The target is a PHP domain protein from Methanoregula.

Target sequence: MSRTGNEELDLWKFDMHVHSVYSGDSLNEPGMIADSFRKSGVLPIVCDHNTTAGSAAVSHDLRKIDPQIPEILAEEIMTRQGEVVGLFLSEMVPAYLDIRETMAIIHGQGGLVLFPHPFCSWRGSRLWEEYISEIIRGIDIVEGFNGRVIHAGENAAAREFAGRYDKPISVGSDSHRPQDLGRYWLELEPFSTPKELMKALRAGTVRYPVLERFPEEE

Starting minibinder: RLSPEQLARARAHLRRDARNYRKYNPGASDDEFTEYFRDRYRYNFQDLFRNGDLTEEEFERMLREVI

Structure prediction before any mutation:
């Protein structure tokens, strides 16, 4: 078996939407999430419902495996108009505020706003649509594939939305069970800062294996 | 089935979330609060129900405890 050097294409696999037991509805203990990374090489970004505690706990365990892994505090935050994900947070963002205020708080911490599962029909009305002209500039990343989206076409609608507004896309499992850890990812050049992440998402090296392999499962 | 520790974590999260909701939505009626949380957490816990990890009776008890 030949070995190939891969220093110029040192892409990391990321699942940008994972829930731990700190979400209350997930079975994913921090150690299980870290073990999934050890086994699969898929680096989880934990963004529990309305708390950063899970991302902090998992980051601790991940850095024991590889000290080069950045600490990324993240939170999936309920707002009055729907959910947003804050990435690279310095502290928990309060839930149940107006979406515009929430996005300002995230950016005030130097974080990024990831707009999750924007067309998931189960989540009820899309109240954010009424505010699109006011919030679109505050959205940094659109989730273009969510592993928990039930209806075909709703992930494609998210990607069409992202393209319309020139937003890069992420991939997330939305895993709430250990069986779903390590199943969905995108491939990015390594990053440790918000600016580096945005550059990686827009780089020509980004890869989306999920868009090629799992349509028949989802 | 959820362990006692897992069930306690789910209950604590729901209780904390309910208190935050009331803190930031002081004008919401008890009925608005109840309908919102029941609908939201029925969805959020769907995998627990599907797998038999959480029963309908346990879920309704948790809601009553935080409502």
């Amino acid at each position: 078996m030949s070995r190939t050097g891969n220093e110029e294409l040192d892409l990391w696999k990321f699942d940008m939407h994972v829930h731990s037991v700190y979400s209350g509805d997930s079975l994913n203990e921090p150690g299980m999430i870290a073990d999934s990374f050890r086994k699969s090489g898929v680096l989880p970004i934990v963004c529990d419902h309305n708390t950063t505690a899970g991302s902090a706990a998992v980051s601790h365990d991940l850095r024991k495996i590889d000290p080069q892994i950045p600490e990324i505090l993240a939170e999936e935050i309920m707002t009055r108009q729907g959910e947003v994900v804050g990435l690279f947070l310095s502290e928990m963002v309060p839930a149940y505020l107006d979406i515009r205020e929430t996005m300002a708080i995230i950016h005030g911490q130097g974080g990024l706003v990831l707009f999750p599962h924007p067309f998931c029909s189960w989540r009820g009305s899309r109240l954010w649509e009424e505010y699109i002209s006011e919030i679109i500039r505050g959205i940094d990343i659109v989730e273009g594939f969510n592993g928990r989206v039930i209806h075909a076409g709703e992930n494609a609608a998210a990607r069409e939305f992202a393209g319309r507004y020139d937003k890069p896309i992420s991939v997330g499992s939305d895993s709430h069970r250990p069986q779903d850890l390590g199943r969905y990812w995108l491939e990015l050049e390594p990053f440790s800062t918000p600016k580096e992440l945005m550059k990686a998402l827009r780089a020509g090296t980004v890869r989306y294996p999920v868009l090629e392999r799992f349509p028949e499962e989802e | 089935r959820l362990s006692p520790e897992q069930l306690a974590r789910a209950r604590a999260h729901l209780r904390r979330d309910a208190r935050n909701y009331r803190k930031y939505n002081p004008g919401a009626s008890d009925d608005e609060f109840t309908e919102y949380f029941r609908d939201r957490y029925r969805y959020n816990f769907q995998d627990l129900f599907r797998n038999g990890d959480l029963t309908e009776e346990e879920f309704e008890r948790m809601l009553r405890e935080v409502i």

All structures and outcomes here are computed predictions, and real binding may differ.

## Trial 1: Positions 44, 47 and 51

The binder's second helix takes asparagine 44 to lysine, aspartate 47 to asparagine and asparagine 51 to threonine. Asn44 contacts target Asp25 and Arg148, Asp47 salt-bridges Arg148, and Asn51 grazes target Arg177. Computed against the start, the combination is negative for binding. Lys44 reaches target His49, but the salt bridge and a backbone hydrogen bond to Arg148 disappear, probably outweighing that gain.

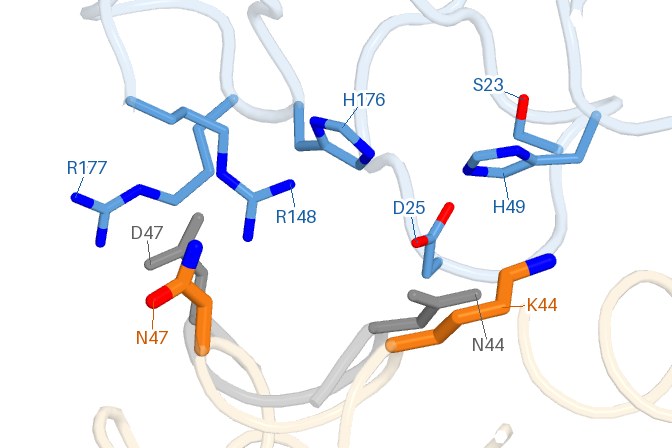
Asparagine 44 to lysine and aspartate 47 to asparagine (old gray, new orange) near target Asp25 and Arg148 (blue). Each close-up shows one of several predicted models, with close polar atoms joined by dashes; the text counts only contacts that most of the models share.

## Trial 2: Position 46

Glutamine 46 to phenylalanine replaces a residue that just brushes target Arg148. Interaction with the target is predicted to be essentially unaffected, so glutamine stays. The ring finds no stable partner, which may explain the indifference.

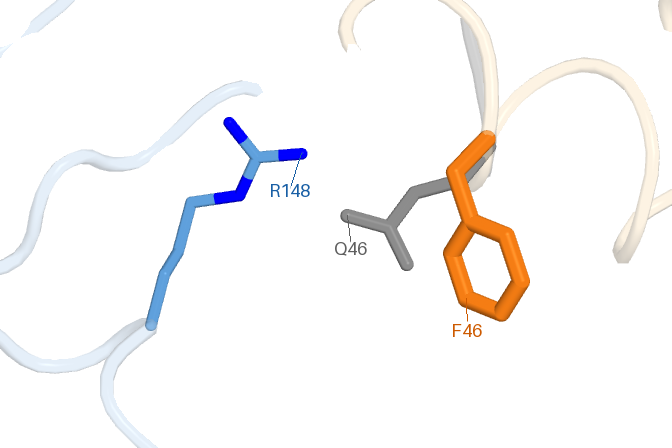
Glutamine 46 to phenylalanine beside target Arg148.

## Trial 3: Position 43

Tyrosine 43 to glutamate removes a ring resting against target Trp122. Predicted affinity comes out ahead, and this becomes the working design. Glu43 lies against target Arg123, but no salt bridge appears, so the contacts leave the gain unexplained.

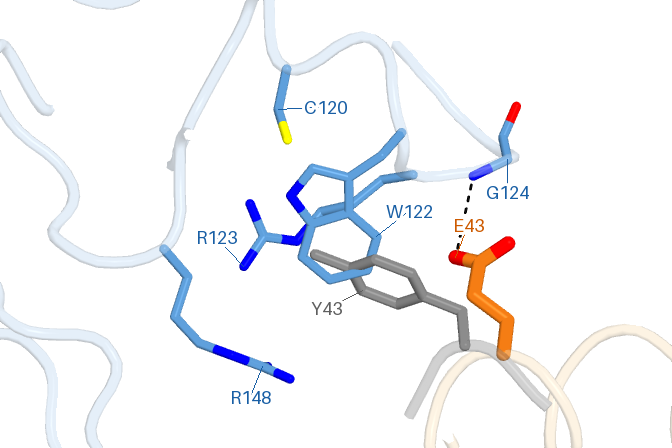
Tyrosine 43 to glutamate near target Trp122 and Arg123.

## Trial 4: Positions 25, 39 and 40

The mutations are asparagine 25 to valine, aspartate 39 to arginine and arginine 40 to histidine. Loop residue Asn25 skims target Arg80 and Tyr96, Asp39 has no lasting contact, and Arg40 meets target Met78 and hydrogen-bonds to Tyr96. Together they make the binder bind better in the model, and all are kept. Val25 settles against target Tyr96, which now hydrogen-bonds to binder Tyr36, while His40 and Arg39 make little or no contact. A better fit around Tyr96 is plausible, though no mutation is isolated.

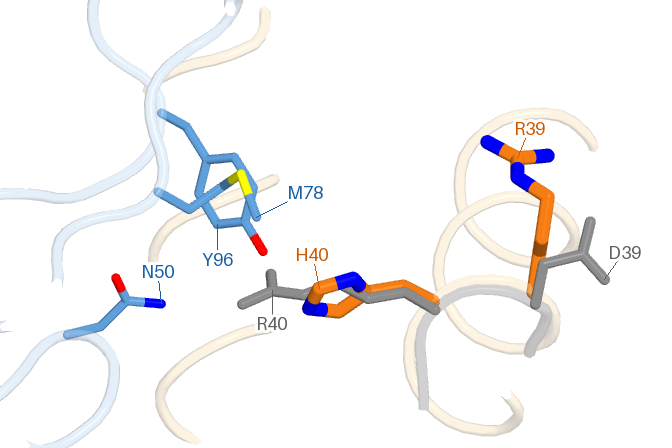
Arginine 40 to histidine and aspartate 39 to arginine, with target Met78 and Tyr96.

## Trial 5: Positions 21 and 45

Tyrosine 21 to leucine and phenylalanine 45 to tyrosine alter rings touching target Tyr96 and Asp25, respectively. Modelled binding greatly underperforms the working design. Leu21 contacts target Ala95 instead, Tyr45 hydrogen-bonds to the backbone of target Gly24, and binder His13 loses target Ser23 and His49. Either losing the ring beside Tyr96 or disturbing His13 could be responsible.

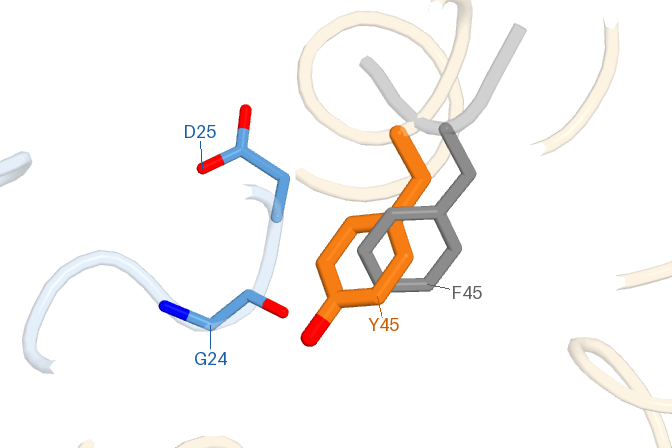
Phenylalanine 45 to tyrosine beside target Gly24 and Asp25.

## Trial 6: Positions 36, 45 and 53

This trial combines tyrosine 36 to valine, phenylalanine 45 to arginine and aspartate 53 to glutamate. Tyr36 hydrogen-bonds to target Tyr96, Phe45 rests on target Asp25, and Asp53 grazes target Leu27. The mutations are predicted to yield a much looser binder. Arg45 salt-bridges Asp25, but the binder shifts, and its residues 17 and 36 both lose hydrogen bonds to Tyr96. The new charge pair apparently cannot compensate.

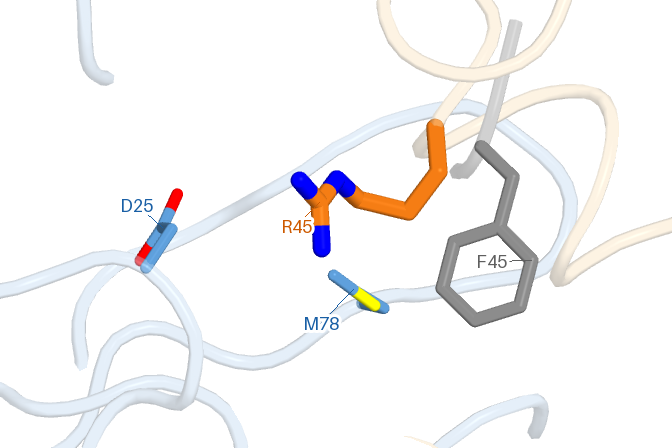
Phenylalanine 45 to arginine near target Asp25 and Met78, with the old binder superimposed on the new pose.

## Trial 7: Positions 25, 46 and 67

Valine 25 to phenylalanine, glutamine 46 to glycine and isoleucine 67 to leucine come together. Val25 touches target Tyr96, Gln46 now touches target Trp122, and Ile67 has no regular partner. The computed result is strongly negative for binding. The binder cannot be placed reliably, so crowding by Phe25 and helix weakening by glycine are only guesses.

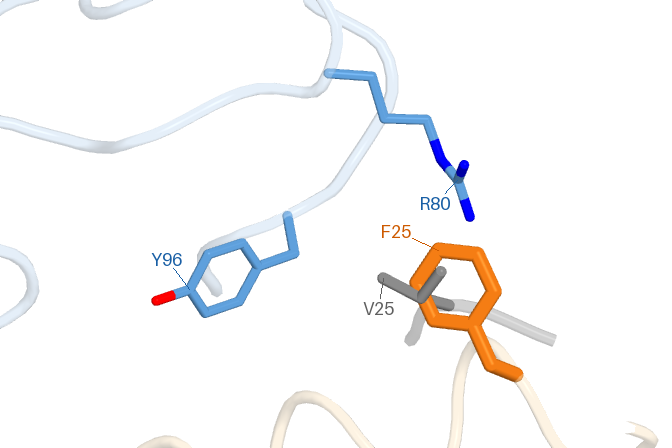
Valine 25 to phenylalanine near target Arg80 and Tyr96.

## Trial 8: Position 9

Arginine 9 to phenylalanine changes a first-helix residue that lies against target Val21 and salt-bridges target Glu29. Interaction is expected to be heavily disfavoured. No dependable binding arrangement emerges, plausibly because Glu29 is left without a positive partner.

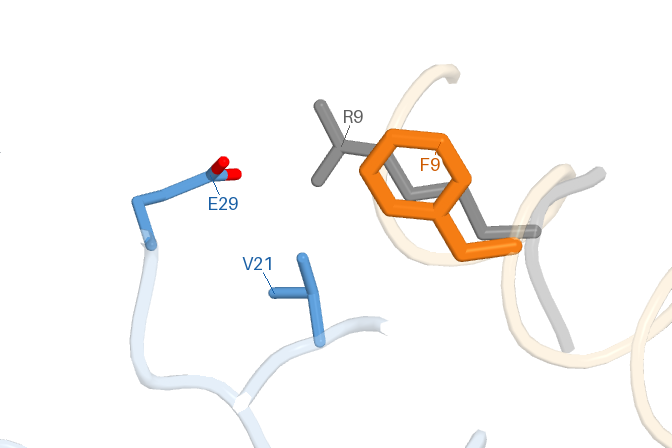
Arginine 9 to phenylalanine near target Val21 and Glu29, with the variant superimposed on the earlier pose.

## Trial 9: Position 40

Histidine 40 to isoleucine replaces a residue in marginal contact with target Met78. Predicted affinity comes out behind the working design. Ile40 holds no target contact, and binder Tyr36 loses its hydrogen bond to target Tyr96, suggesting that position 40 influences its neighbour's placement.

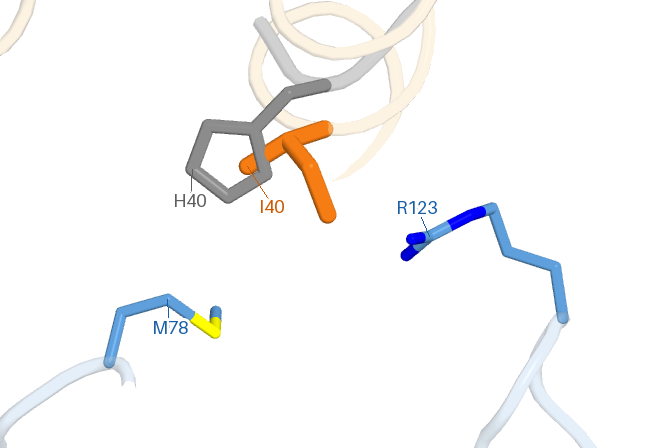
Histidine 40 to isoleucine, with target Met78 and Arg123.

## Trial 10: Positions 9, 10 and 48

The mutations are arginine 9 to isoleucine, alanine 10 to glutamine and leucine 48 to valine. Arg9 pairs with target Glu29, Ala10 brushes target Gly24, and Leu48 leans on target Leu27. In the model, they make the binder bind far worse. Its placement is too uncertain to interpret, although removing Glu29's partner is again a suspect.

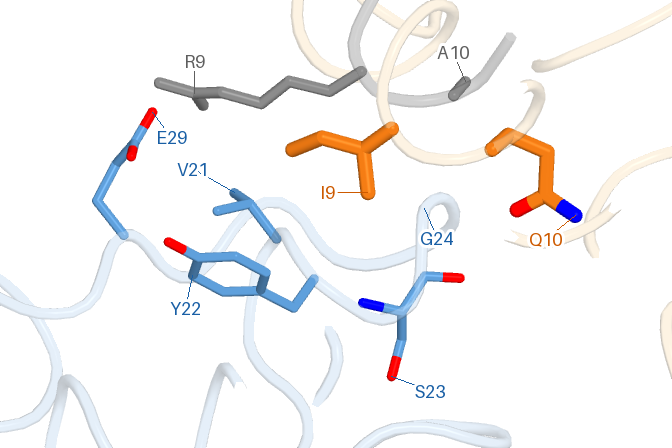
Arginine 9 to isoleucine and alanine 10 to glutamine near target Val21, Gly24 and Glu29.

## Trial 11: Positions 17 and 53

Aspartate 17 to alanine accompanies aspartate 53 to alanine. Asp17 hydrogen-bonds to target Asn50 and Tyr96, whereas Asp53 only skims target Leu27. Predicted binding falls far short of the working design. Ala17 cannot make those bonds, and binder Tyr24 loses target Arg80, Tyr96 and Leu97. Asp17 seems the likelier cause, perhaps because it positions the first helix.

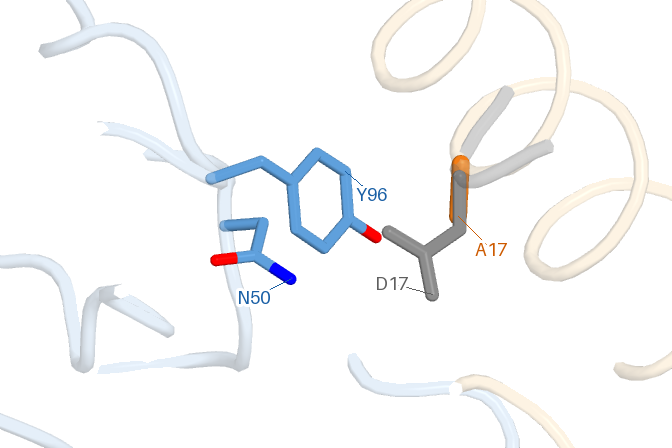
Aspartate 17 to alanine beside target Asn50 and Tyr96.

## Trial 12: Positions 20 and 44

Asparagine 20 to alanine and asparagine 44 to arginine replace light contacts, the first with target Tyr96, the second with target Asp25 and His49. The pair yields a tighter predicted binder and is carried forward. Ala20 makes little contact, but Arg44 runs along Asp25 and His49 and salt-bridges target Glu83. Arginine's reach may explain the gain, since Lys44 showed no such bridge. Binder Asp17 gives up Tyr96 but keeps target Asn50.

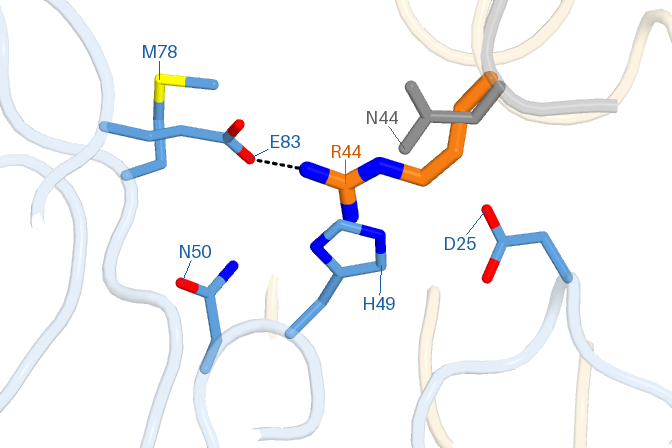
Asparagine 44 to arginine near target Asp25, His49 and Glu83.

## Trial 13: Positions 43, 45 and 48

This trial makes glutamate 43 to alanine, phenylalanine 45 to tyrosine and leucine 48 to alanine. Glu43 grazes target Trp122 and Arg123, Phe45 covers target Gly24 and Asp25, and Leu48 meets target Asp25 and Leu27. Computed against the working design, the set is negative for binding. Tyr45 again hydrogen-bonds to Gly24, but Ala48 loses touch with the target, and that missing hydrophobic contact probably contributes.

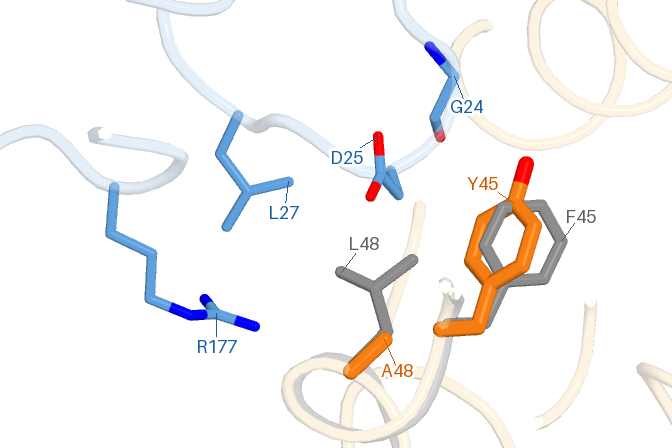
Phenylalanine 45 to tyrosine and leucine 48 to alanine near target Gly24, Asp25 and Leu27.

## Trial 14: Positions 5, 9 and 13

The first helix takes glutamate 5 to arginine, arginine 9 to phenylalanine and histidine 13 to alanine. Glu5 has no stable partner, Arg9 salt-bridges target Glu29, and His13 hydrogen-bonds to the backbone of target Tyr22 and Ser23. Interaction is predicted to be favoured, and all three join the working design.

Arg5 takes over Glu29, while Phe9 lies against target Val21 and Tyr22. Binder Arg16 gains hydrogen bonds to the backbone of target Tyr22 and His49, perhaps using room vacated by histidine. Phe9 alone fared very badly, so the replacement salt bridge probably makes it acceptable.

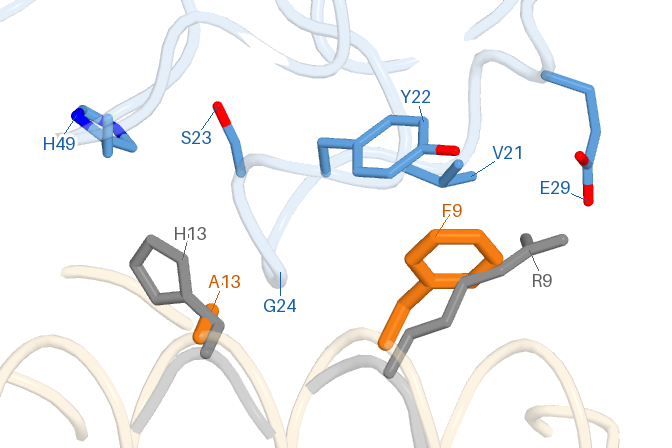
Histidine 13 to alanine and arginine 9 to phenylalanine near target Val21, Tyr22, Ser23 and Glu29.

## Trial 15: Positions 20 and 43

Alanine 20 to serine and glutamate 43 to lysine alter residues now resting on target Ala95 and Trp122, respectively. Modelled binding parallels the working design, and neither is kept. Ser20 retains Ala95, and Lys43 brushes the loop around Trp122. The tolerated reversal suggests that charge at 43 matters little.

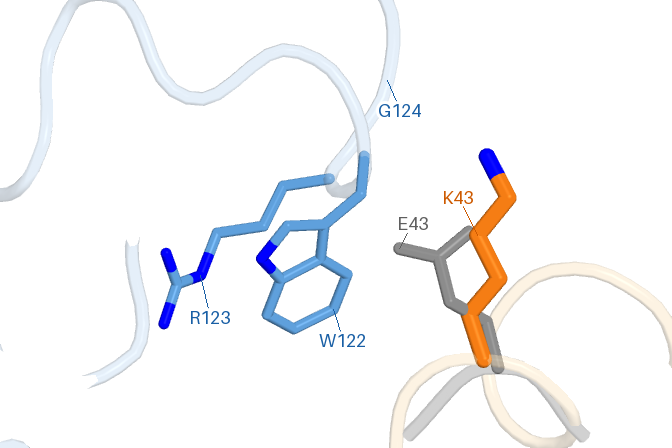
Glutamate 43 to lysine near target Trp122, Arg123 and Gly124.

## Trial 16: Positions 16 and 24

The mutations are arginine 16 to serine and tyrosine 24 to valine. Arg16 hydrogen-bonds to the backbone of target Tyr22, His49 and Asn50, and Tyr24 spans target Pro94, Tyr96 and Leu97. The pair is expected to yield a looser binder. Ser16 loses contact and Val24 keeps only Tyr96, so either shortened side chain could account for the decline.

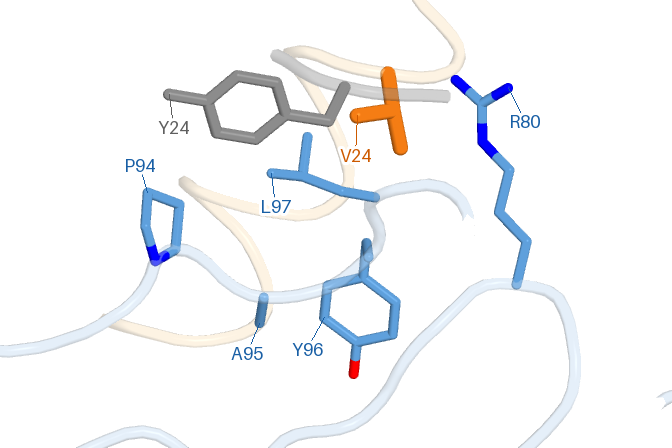
Tyrosine 24 to valine near target Pro94, Tyr96 and Leu97.

## Trial 17: Position 2

Leucine 2 to tryptophan enlarges a residue that lightly touches target Leu27. Predicted affinity comes out behind the working design. Trp2 sits against Leu27, but binder Arg16 loses its hydrogen bond to target Tyr22, possibly because the bulky ring nudges the first helix.

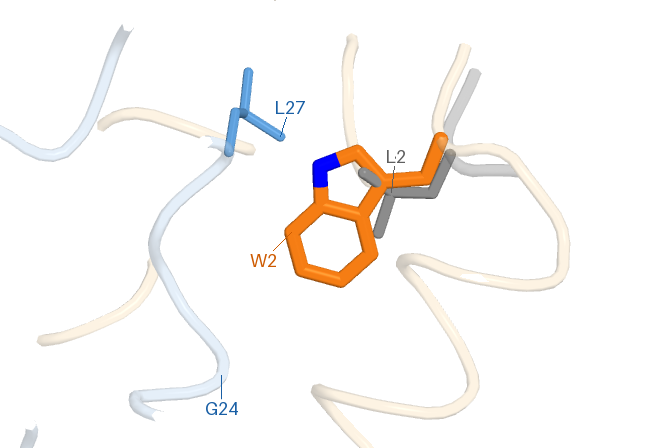
Leucine 2 to tryptophan near target Gly24 and Leu27.

## The final design

The best design comes from trial 14 and also carries the mutations of trials 3, 4 and 12. It is predicted to bind far better than the start, with a confidently modelled interface.

Final sequence: RLSPRQLAFARAALRRDARAYRKYVPGASDDEFTEYFRRHYRERFQDLFRNGDLTEEEFERMLREVI

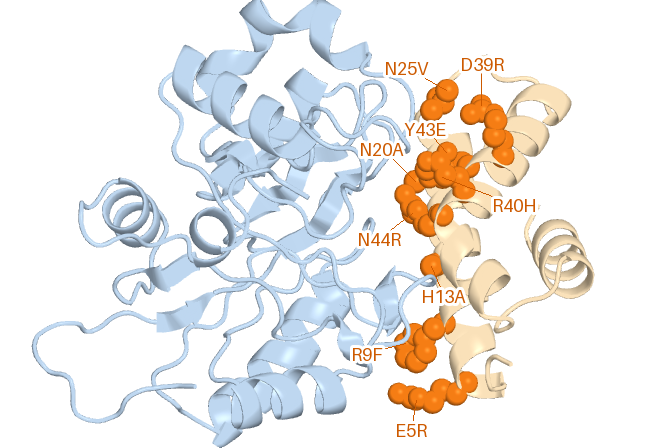
The final complex, with the target pale blue, the binder pale orange and side chains changed from the start as orange spheres.

## What the predictions favour

The predictions favour aromatic and nonpolar side chains around target Tyr96, supplied by binder Tyr21, Tyr24, Val25, Tyr36 and Phe37. Binder Phe9 covers target Val21 and Tyr22, while Phe45 and Leu48 meet target Asp25 and Leu27. Among polar binder residues, Asp17 hydrogen-bonds to target Asn50, and the long Arg16 reaches the target backbone.

They also favour complementary charges: a binder arginine for target Glu29, from position 5 or 9, Arg44 for target Glu83, and Asp47 for target Arg148. Binder Asp53 ends up paired with target Arg177, though its value is never isolated. Binder positions 20, 43 and 46 tolerate some variation.

The predictions argue against leaving target Glu29 unpaired, or giving the binder isoleucine at 40 or tryptophan at 2. Shrinking binder residues 16, 17, 21, 24, 36 or 48, or replacing Phe45, also looks unfavourable, although that evidence comes only from combined mutations.